# A minibinder on the sheet edge of a Rhodospirillales thioesterase

The surface covered by the binder runs along an exposed β-strand of the target, a thioesterase from Rhodospirillales. Beside the strand lies a helix bearing nonpolar side chains, and near one end is a loop. The 71-residue minibinder pairs its own strand with this edge and lays its first helix alongside.

Target sequence: MPTRLFSHEHRVHFGDSDAARIVYTPRFLEYAMEALEIFMADIIGFDWYHMNVAHGFGTPFVKVEMEMLAPLRPGDRVCVHVFVDKVGNSSLHFSTRGLRHDGELCFSTRFVCVVADQDAGKSIPIPAPMRARLDAYRSLCLEYAS

Starting binder: MSLFYRLLFLMVELLARSGHKVTYSQPFPHNIEDQIAKYRRMLAEAKDPRLREIIEEILAELEEKARRRAQ

Predicted starting complex, target first:
Amino acid sequence: MPTRLFSHEHRVHFGDSDAARIVYTPRFLEYAMEALEIFMADIIGFDWYHMNVAHGFGTPFVKVEMEMLAPLRPGDRVCVHVFVDKVGNSSLHFSTRGLRHDGELCFSTRFVCVVADQDAGKSIPIPAPMRARLDAYRSLCLEYAS
Amino acid sequence: MSLFYRLLFLMVELLARSGHKVTYSQPFPHNIEDQIAKYRRMLAEAKDPRLREIIEEILAELEEKARRRAQ
Repeated sequence: MPTRLFSHEHRVHFGDSDAARIVYTPRFLEYAMEALEIFMADIIGFDWYHMNVAHGFGTPFVKVEMEMLAPLRPGDRVCVHVFVDKVGNSSLHFSTRGLRHDGELCFSTRFVCVVADQDAGKSIPIPAPMRARLDAYRSLCLEYAS
Repeated sequence: MSLFYRLLFLMVELLARSGHKVTYSQPFPHNIEDQIAKYRRMLAEAKDPRLREIIEEILAELEEKARRRAQ
């Protein structure tokens, strides 16, 4: 039985940093999006790729906020923690926190996405099996915060 | 990676050049015609060639989808 919130570790490689030997903003977003993708697949059971390709059903993002709080350098490890902040009728609100191996918060993100029938161009209610898993994880997030 | 994710990453890159906090919002339109209108407005304001190319690709897909629905 899981006793901890989901997180995904990423090792910063030389190719992740550019001229200043510091990871720049698009790489932080890549780390956050990778963690969220794995979370959706492994914890929620919603594989973005297969659902979008096979069923015309997706979760387009409507809002992204990101704060860059401390640098990451090659050789650093960053652990990206995923939180479910809110489960609306058709909307999903996530946040992520990127913590360096020494515990420093290097970046945080907030995402809002909408479950949509992409062929119709319409939002749709979150499917019940998906909602059930999101709600269970959100309850774990609330316990963590307390 | 989908065209929307390519757009998102590029928008974040361009916005981040001005500070340490980035906010990007794009409300989900209720229909395809509203989506097309929004992307046409974005294209009219976009100056970065990479951004323009991605928006044009998105518009091409949406306009094709709208044409199929009119059949």

All structures and binding effects here come from computation rather than measurement. Each mutant is built on the running best and compared with it, and every swap is in the binder.

## Phe9→Ala

Phe9, in the binder's first helix, rests on the target's Leu29, Glu30 and Met33. The mutant is predicted to bind worse and is dropped. No reliable binding mode emerges, probably because a methyl group cannot cover the helical surface that the ring did.

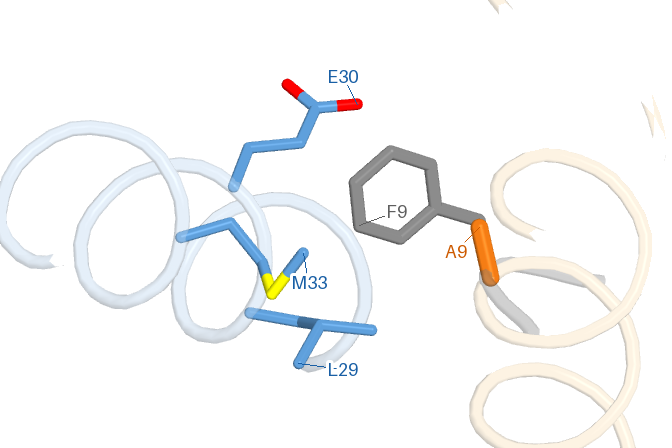
Phe9→Ala beside target Leu29, Glu30 and Met33, with the old side chain gray, the new one orange and target residues blue. Dashes in these pictures mark polar contacts in a single prediction; the text follows the consensus of the predictions, so the two can differ.

## Ala16→Asn

Farther along that helix, Ala16 touches the target's Thr25. This swap is expected to reduce affinity, so the starting design stays. The model cannot place the mutant with confidence; a larger, polar amide may be hard to accommodate here.

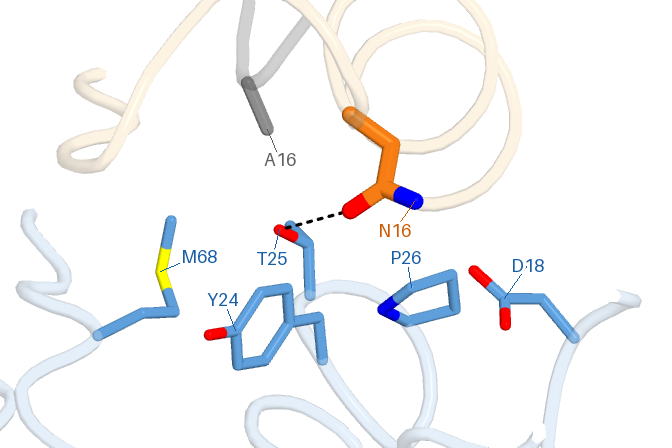
Ala16→Asn near target Tyr24, Thr25, Pro26 and Met68.

## Ala16→Ser/His20→Asn

Ala16 lies against target Thr25, while His20, in the loop after the helix, shares a backbone hydrogen bond with target Met68. The pair is predicted to bind better and becomes the running best. Ser16 hydrogen-bonds to Thr25. Asn20 keeps the backbone bond, adds another to the Met68 backbone and nestles against that residue. Either compact polar side chain could account for the gain.

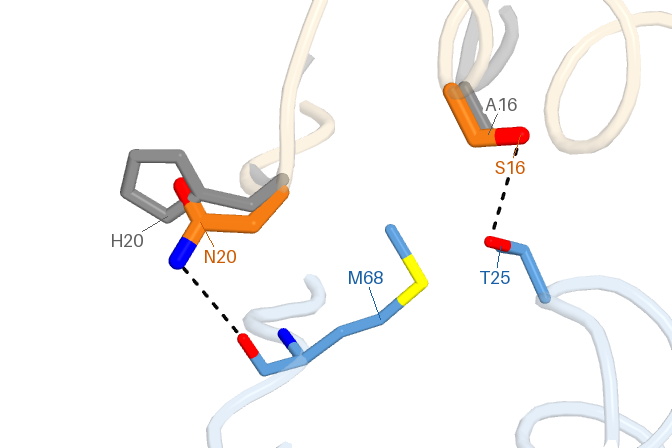
Ala16→Ser/His20→Asn with target Thr25 and Met68.

## Tyr24→Ile/Ser25→Asp/Gln26→Leu

In the binder's strand, Tyr24 and Gln26 form backbone hydrogen bonds with target Val64 and Val62, and Ser25 grazes Val62 and Lys63. By the model, this mutant is more likely to bind, and it is carried forward.

Both backbone bonds survive. Asp25 forms a salt bridge with Lys63, Leu26 adds nonpolar contact with Val62, and binder Pro29 gains a backbone bond to target Ser123, although Ser16 loses its bond to Thr25. The strand now seems to match its partner better, charge against charge and hydrocarbon against hydrocarbon.

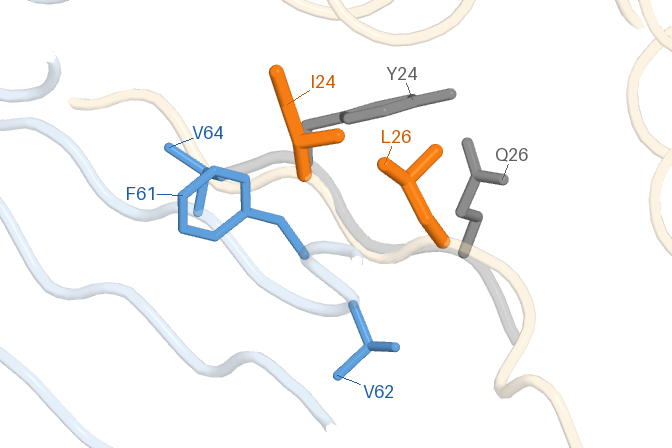
Tyr24→Ile and Gln26→Leu beside target Phe61, Val62 and Val64.

## Asn31→Ser

Asn31, in the loop after the binder's strand, only brushes target Gly121. Serine is expected to enhance affinity and joins the running best. It too makes only glancing contact, with Ala120 and Gly121, so its own contacts explain little. Binder Phe28 and Pro29 gain contact with target Ser123, suggesting that the loop settles differently.

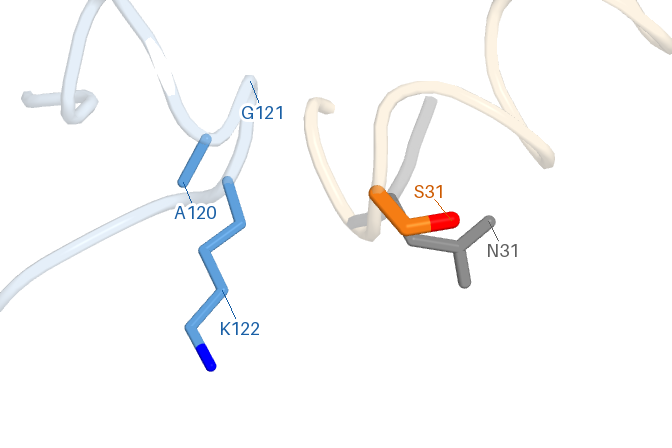
Asn31→Ser near target Ala120, Gly121 and Lys122.

## Leu8→Asn/Pro29→Gln

The binder's helical Leu8 sits on target Phe61 and Val64. Its loop residue Pro29 touches Val114, Ala116, Lys122 and Ser123, sharing a backbone bond with the last. The mutant is predicted to bind much worse and is discarded. No dependable complex is found. Both swaps put polar amides on largely nonpolar surfaces, and losing proline may also loosen the loop.

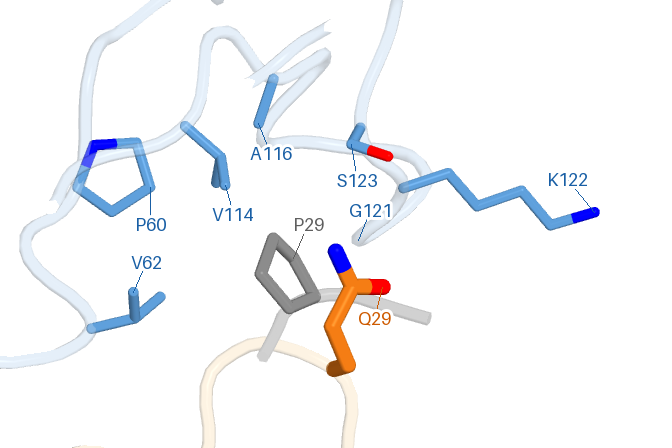
Pro29→Gln among target residues including Val114, Ala116, Lys122 and Ser123.

## Leu26→Val

Binder Leu26 meets target Val62 through both packing and a backbone bond. Valine is expected to reduce affinity sharply, so leucine stays. Both interactions persist, but binder Pro29 loses target Val114 and Ala116, Leu8 loses Phe61, and Phe28 finds new partners. The shorter, β-branched side chain may change how the neighboring loop is seated.

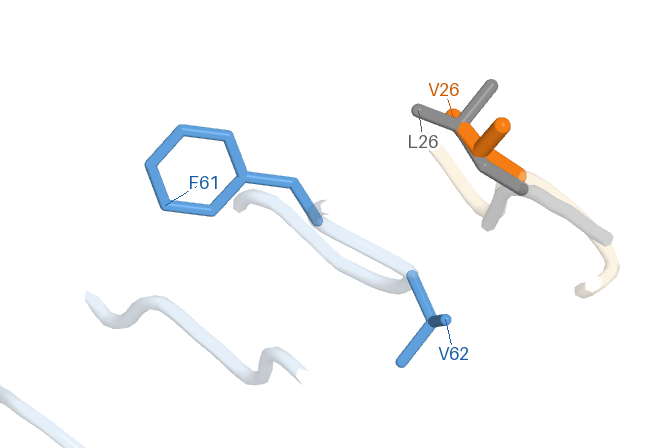
Leu26→Val beside target Phe61 and Val62.

## Tyr5→Gln/Phe9→Met

Both of these aromatic residues face the target's helix, Tyr5 touching Met33 and Phe9 touching Leu29, Glu30 and Met33. The double mutant is predicted to bind better and takes over as the running best.

Gln5 retains Met33, and Met9 meets Pro26 and Glu30. Binder Val12 trades target Leu29 for Pro26 and Met66, while Glu13 gains a hydrogen bond to target Tyr24. Flexible chains in place of rigid rings plausibly let the helix fit more comfortably, though their separate contributions are unknown.

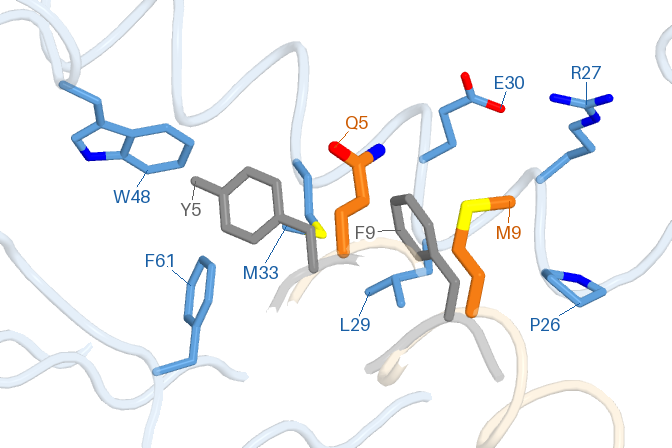
Tyr5→Gln/Phe9→Met facing target residues including Pro26, Leu29, Glu30 and Met33.

## Leu8→Ala/Lys21→Leu

Binder Leu8 now contacts target Met33 and Val64, and Lys21, in the strand, lies along Glu67. The model rates this mutant far less likely to bind, and it is set aside. Ala8 scarcely reaches Leu29, Met33 and Val64, while Leu21 lies against Glu65 and Glu67. An underfilled hydrophobic site and the loss of a positive charge beside two glutamates are both plausible costs.

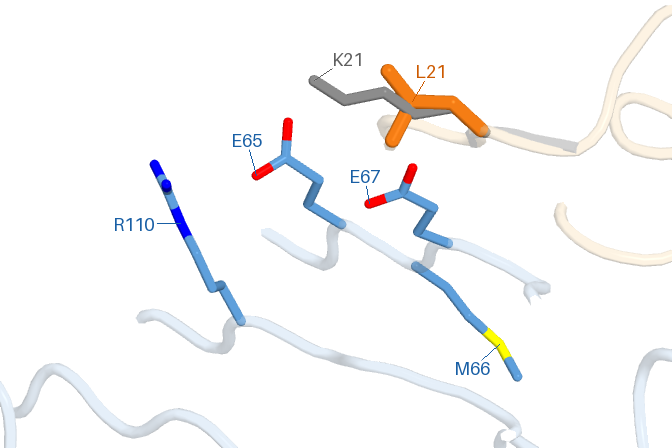
Lys21→Leu near target Glu65, Met66, Glu67 and Arg110.

## Ser16→Leu/Val22→Pro/Ile24→Leu

Binder Ser16 lightly touches target Thr25 and Met68, while Val22 and Ile24 pair through their backbones with Met66 and Val64. A large loss of affinity is expected, and the running best stands.

Leu16 presses against Thr25 and Met68, Pro22 also touches Met68, and both strand positions keep a backbone bond. However, binder Asn20 loses its backbone pairing with Met68, and Val12 loses Thr25 and Met66. Proline, which lacks an amide hydrogen, may distort the strand, or Leu16 may crowd the helix.

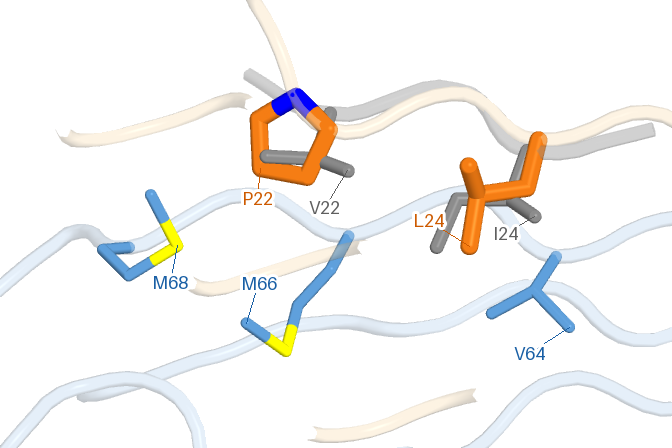
Val22→Pro and Ile24→Leu along target Val64, Met66 and Met68.

## Val12→Ile/Leu26→Ile/Pro27→Phe

The binder's Val12 fits against target Thr25, Pro26 and Met66. Leu26 touches Phe61 and pairs with Val62, which the loop residue Pro27 only skims. This mutant is predicted to bind far worse and goes no further.

Ile12 exchanges Thr25 for Leu29, Ile26 keeps leucine's partners, and Phe27 finds no lasting contact. The Asp25 salt bridge to target Lys63 disappears. β-branching at position 26 is suspect, given the valine result, but the other swaps may share the cost.

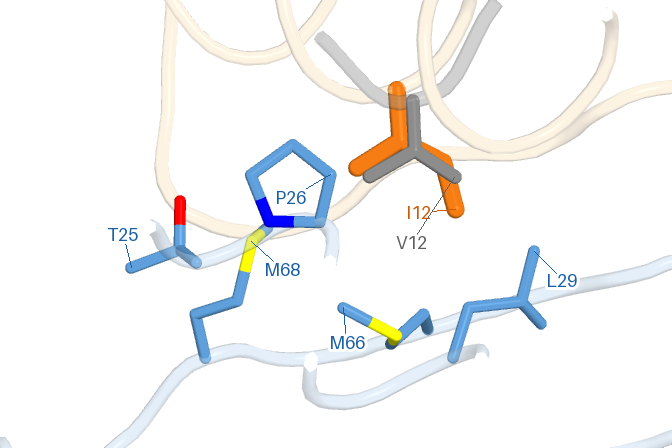
Val12→Ile among target Thr25, Pro26, Leu29, Met66 and Met68.

## Val22→Tyr

Binder Val22 pairs with the backbone of target Met66. With tyrosine here, the design is predicted to bind worse, so valine remains. Tyr22 keeps the bond and covers Met66 and Met68, but binder Val12 loses its contact with Met66. The ring may be displacing packing that the helix already supplied.

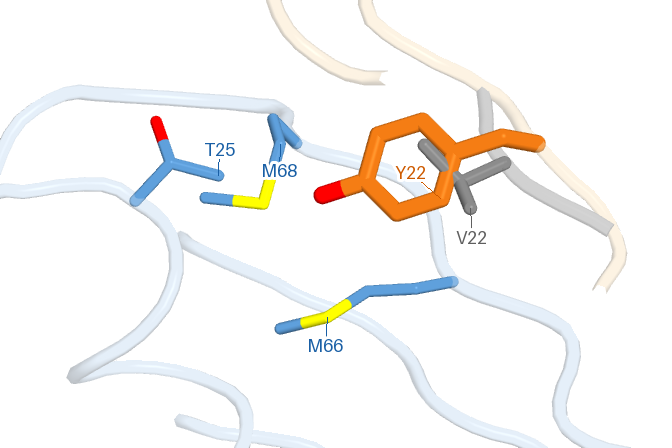
Val22→Tyr beside target Thr25, Met66 and Met68.

## Gly19→Pro

Gly19, in the turn between the binder's helix and strand, has only marginal contact with target Met68. The mutant is much less likely to bind, by the model, and is not kept. Contacts are essentially unchanged and offer no explanation. Glycine can adopt backbone angles closed to proline, which this turn may require.

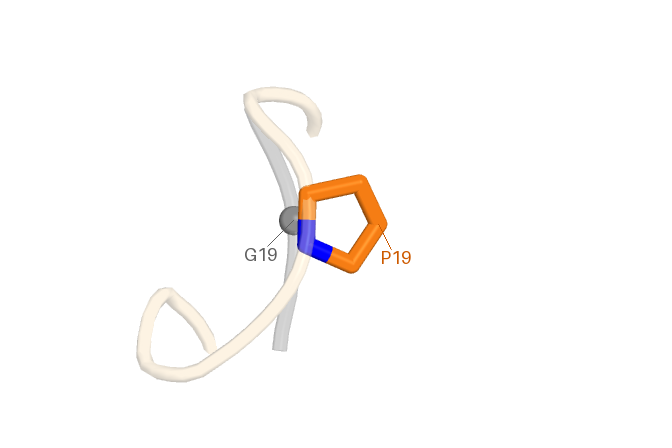
Gly19→Pro, with no target residue close enough to be drawn.

## Phe4→Gln

Near the start of the binder's first helix, Phe4 has no steady contact with the target. The swap is expected to enhance affinity, giving a new running best. Gln4 lies against target Pro60 and Phe61 and hydrogen-bonds to the Phe61 backbone, while binder Met9 gains Met33. The amide seems to use a polar backbone group that a phenyl ring cannot satisfy.

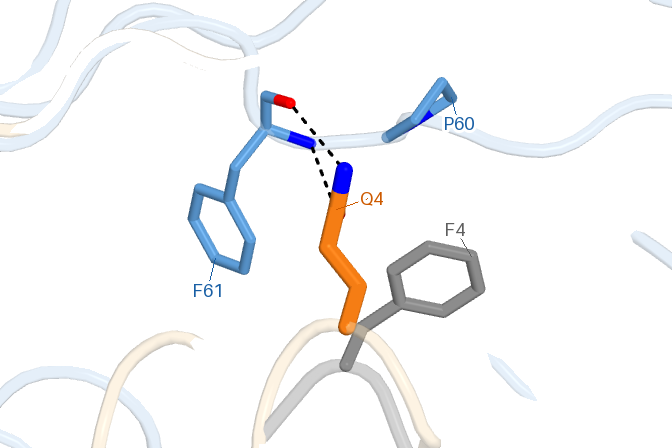
Phe4→Gln beside target Pro60 and Phe61.

## Leu26→Gln

This swap restores the starting residue where binder Leu26 packs and pairs with target Val62. The mutant is predicted to bind much worse, and leucine is retained. Gln26 preserves both interactions, and binder Met9 loses target Met33, a small change for so large an effect. Together with the valine result, this suggests that the site selects for both leucine's shape and its hydrophobicity.

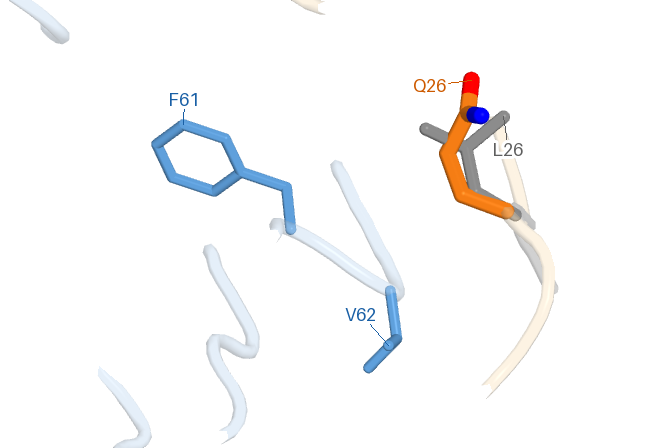
Leu26→Gln next to target Phe61 and Val62.

## Thr23→Val/Ile24→Val/Phe28→Trp

In the binder's strand, Thr23 touches target Glu65 and Ile24 pairs with Val64; in the following loop, Phe28 rests on Val114 and Ser123. The combination is expected to reduce affinity greatly and is left behind.

The valines keep their predecessors' contacts, and Trp28 spreads over Pro60, Val62, Val114, Ala116 and Gly121. Binder Lys65 gains a salt bridge to target Asp119, but Asp25 loses its bridge to Lys63 and helix contacts with Pro26 and Met33 vanish. The bulky indole may shift the binder, though the valines could also contribute.

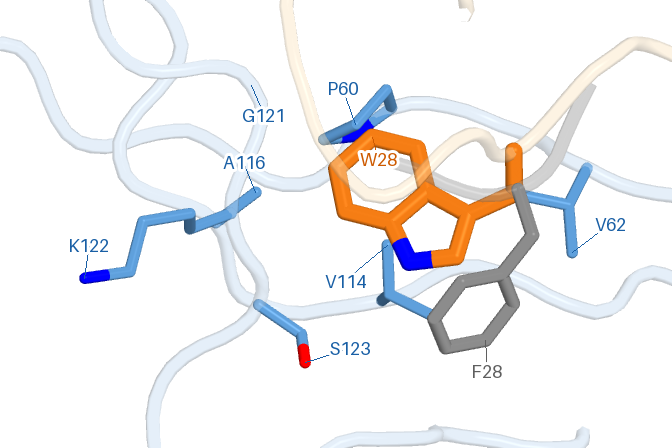
Phe28→Trp among target residues including Pro60, Val62, Val114, Ala116 and Gly121.

## Leu8→Tyr/Met9→Gln/Glu13→Tyr

On the binder's helix, Leu8 meets target Phe61 and Val64, and Met9 spans Pro26, Leu29, Glu30 and Met33. Glu13 touches Pro26 and hydrogen-bonds to target Tyr24. The model makes this mutant far less likely to bind, leaving the running best in place. Its position on the target is uncertain. Crowding at position 8, polarity at 9 or the removal of Glu13's carboxylate could each be responsible.

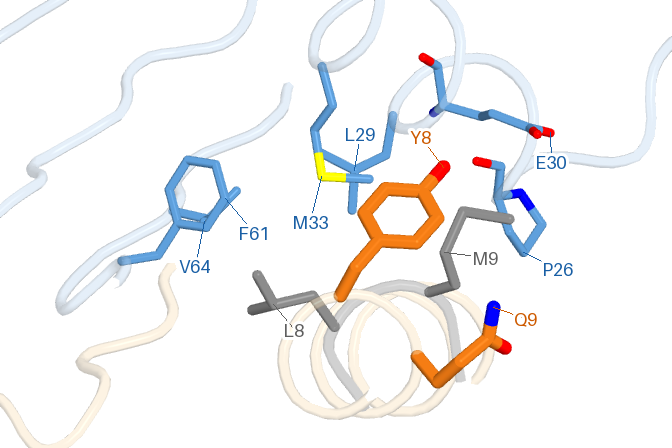
Leu8→Tyr and Met9→Gln, with the mutant laid onto the earlier design's pose, near target Pro26, Leu29, Glu30, Met33, Phe61 and Val64.

## Leu8→Tyr/Ser16→Asp/Leu26→Val

Binder Leu8 contacts target Phe61 and Val64, Ser16 contacts Thr25 and Met68, and Leu26 pairs with Val62. Predicted binding is far worse, and the swaps are not adopted. No convincing docked arrangement emerges. Leu26→Val was already costly alone, and a large ring at position 8 or a partly buried charge at 16 may add to the penalty.

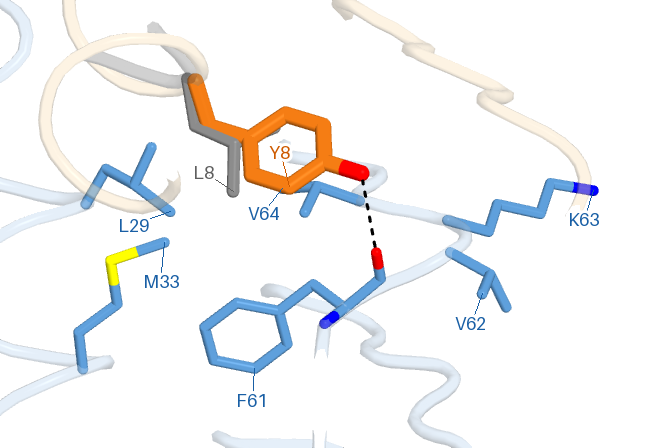
Leu8→Tyr among target residues including Leu29, Met33, Phe61 and Val64.

## The resulting design

The best design overall is the running best established by Phe4→Gln, carrying Phe4→Gln/Tyr5→Gln/Phe9→Met/Ala16→Ser/His20→Asn/Tyr24→Ile/Ser25→Asp/Gln26→Leu/Asn31→Ser. It is predicted to bind far better than the start, with a confidently modelled interface.

Final binder: MSLQQRLLMLMVELLSRSGNKVTIDLPFPHSIEDQIAKYRRMLAEAKDPRLREIIEEILAELEEKARRRAQ

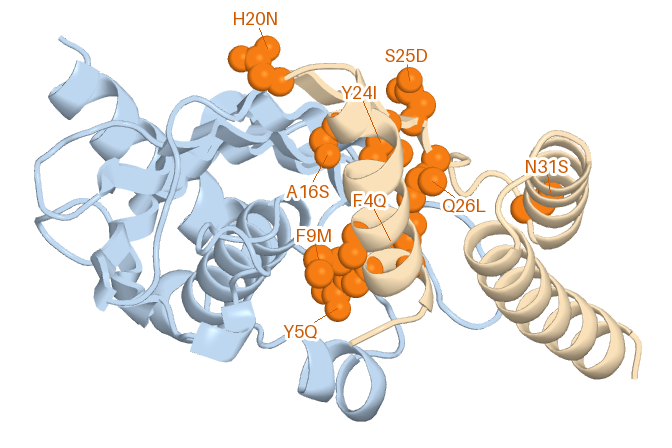
The final complex, with the target pale blue, the binder pale orange and side chains that differ from the start as orange spheres.

## What this target wants

The predictions favor a binder whose positions 20, 22, 24 and 26 pair through the backbone with target Met68, Met66, Val64 and Val62. The clearest side-chain preference is leucine at 26, over both valine and glutamine. Valine is preferred to tyrosine at 22. Asn20, Ile24 and an Asp25 facing target Lys63 belong to favorable combinations.

On the binder's helix, the model favors medium-sized nonpolar residues at 8, 9 and 12, covering the surface between the target's helix and strand. Polar residues suit the margins: Gln4 at the target's Phe61 backbone, Glu13 at its Tyr24, and a small serine at 16 near its Thr25. Beyond the strand, the best design holds Phe28 and Pro29 against target Val114 and Ser123, with serine preferred to asparagine at 31.

The predictions argue against proline at 19, alanine at 9 and asparagine at 16. Every replacement of Leu8 also fares poorly, though always alongside other swaps. Extra bulk deserves caution, since Tyr22 and Trp28 each touch more of the target in mutants predicted to bind worse.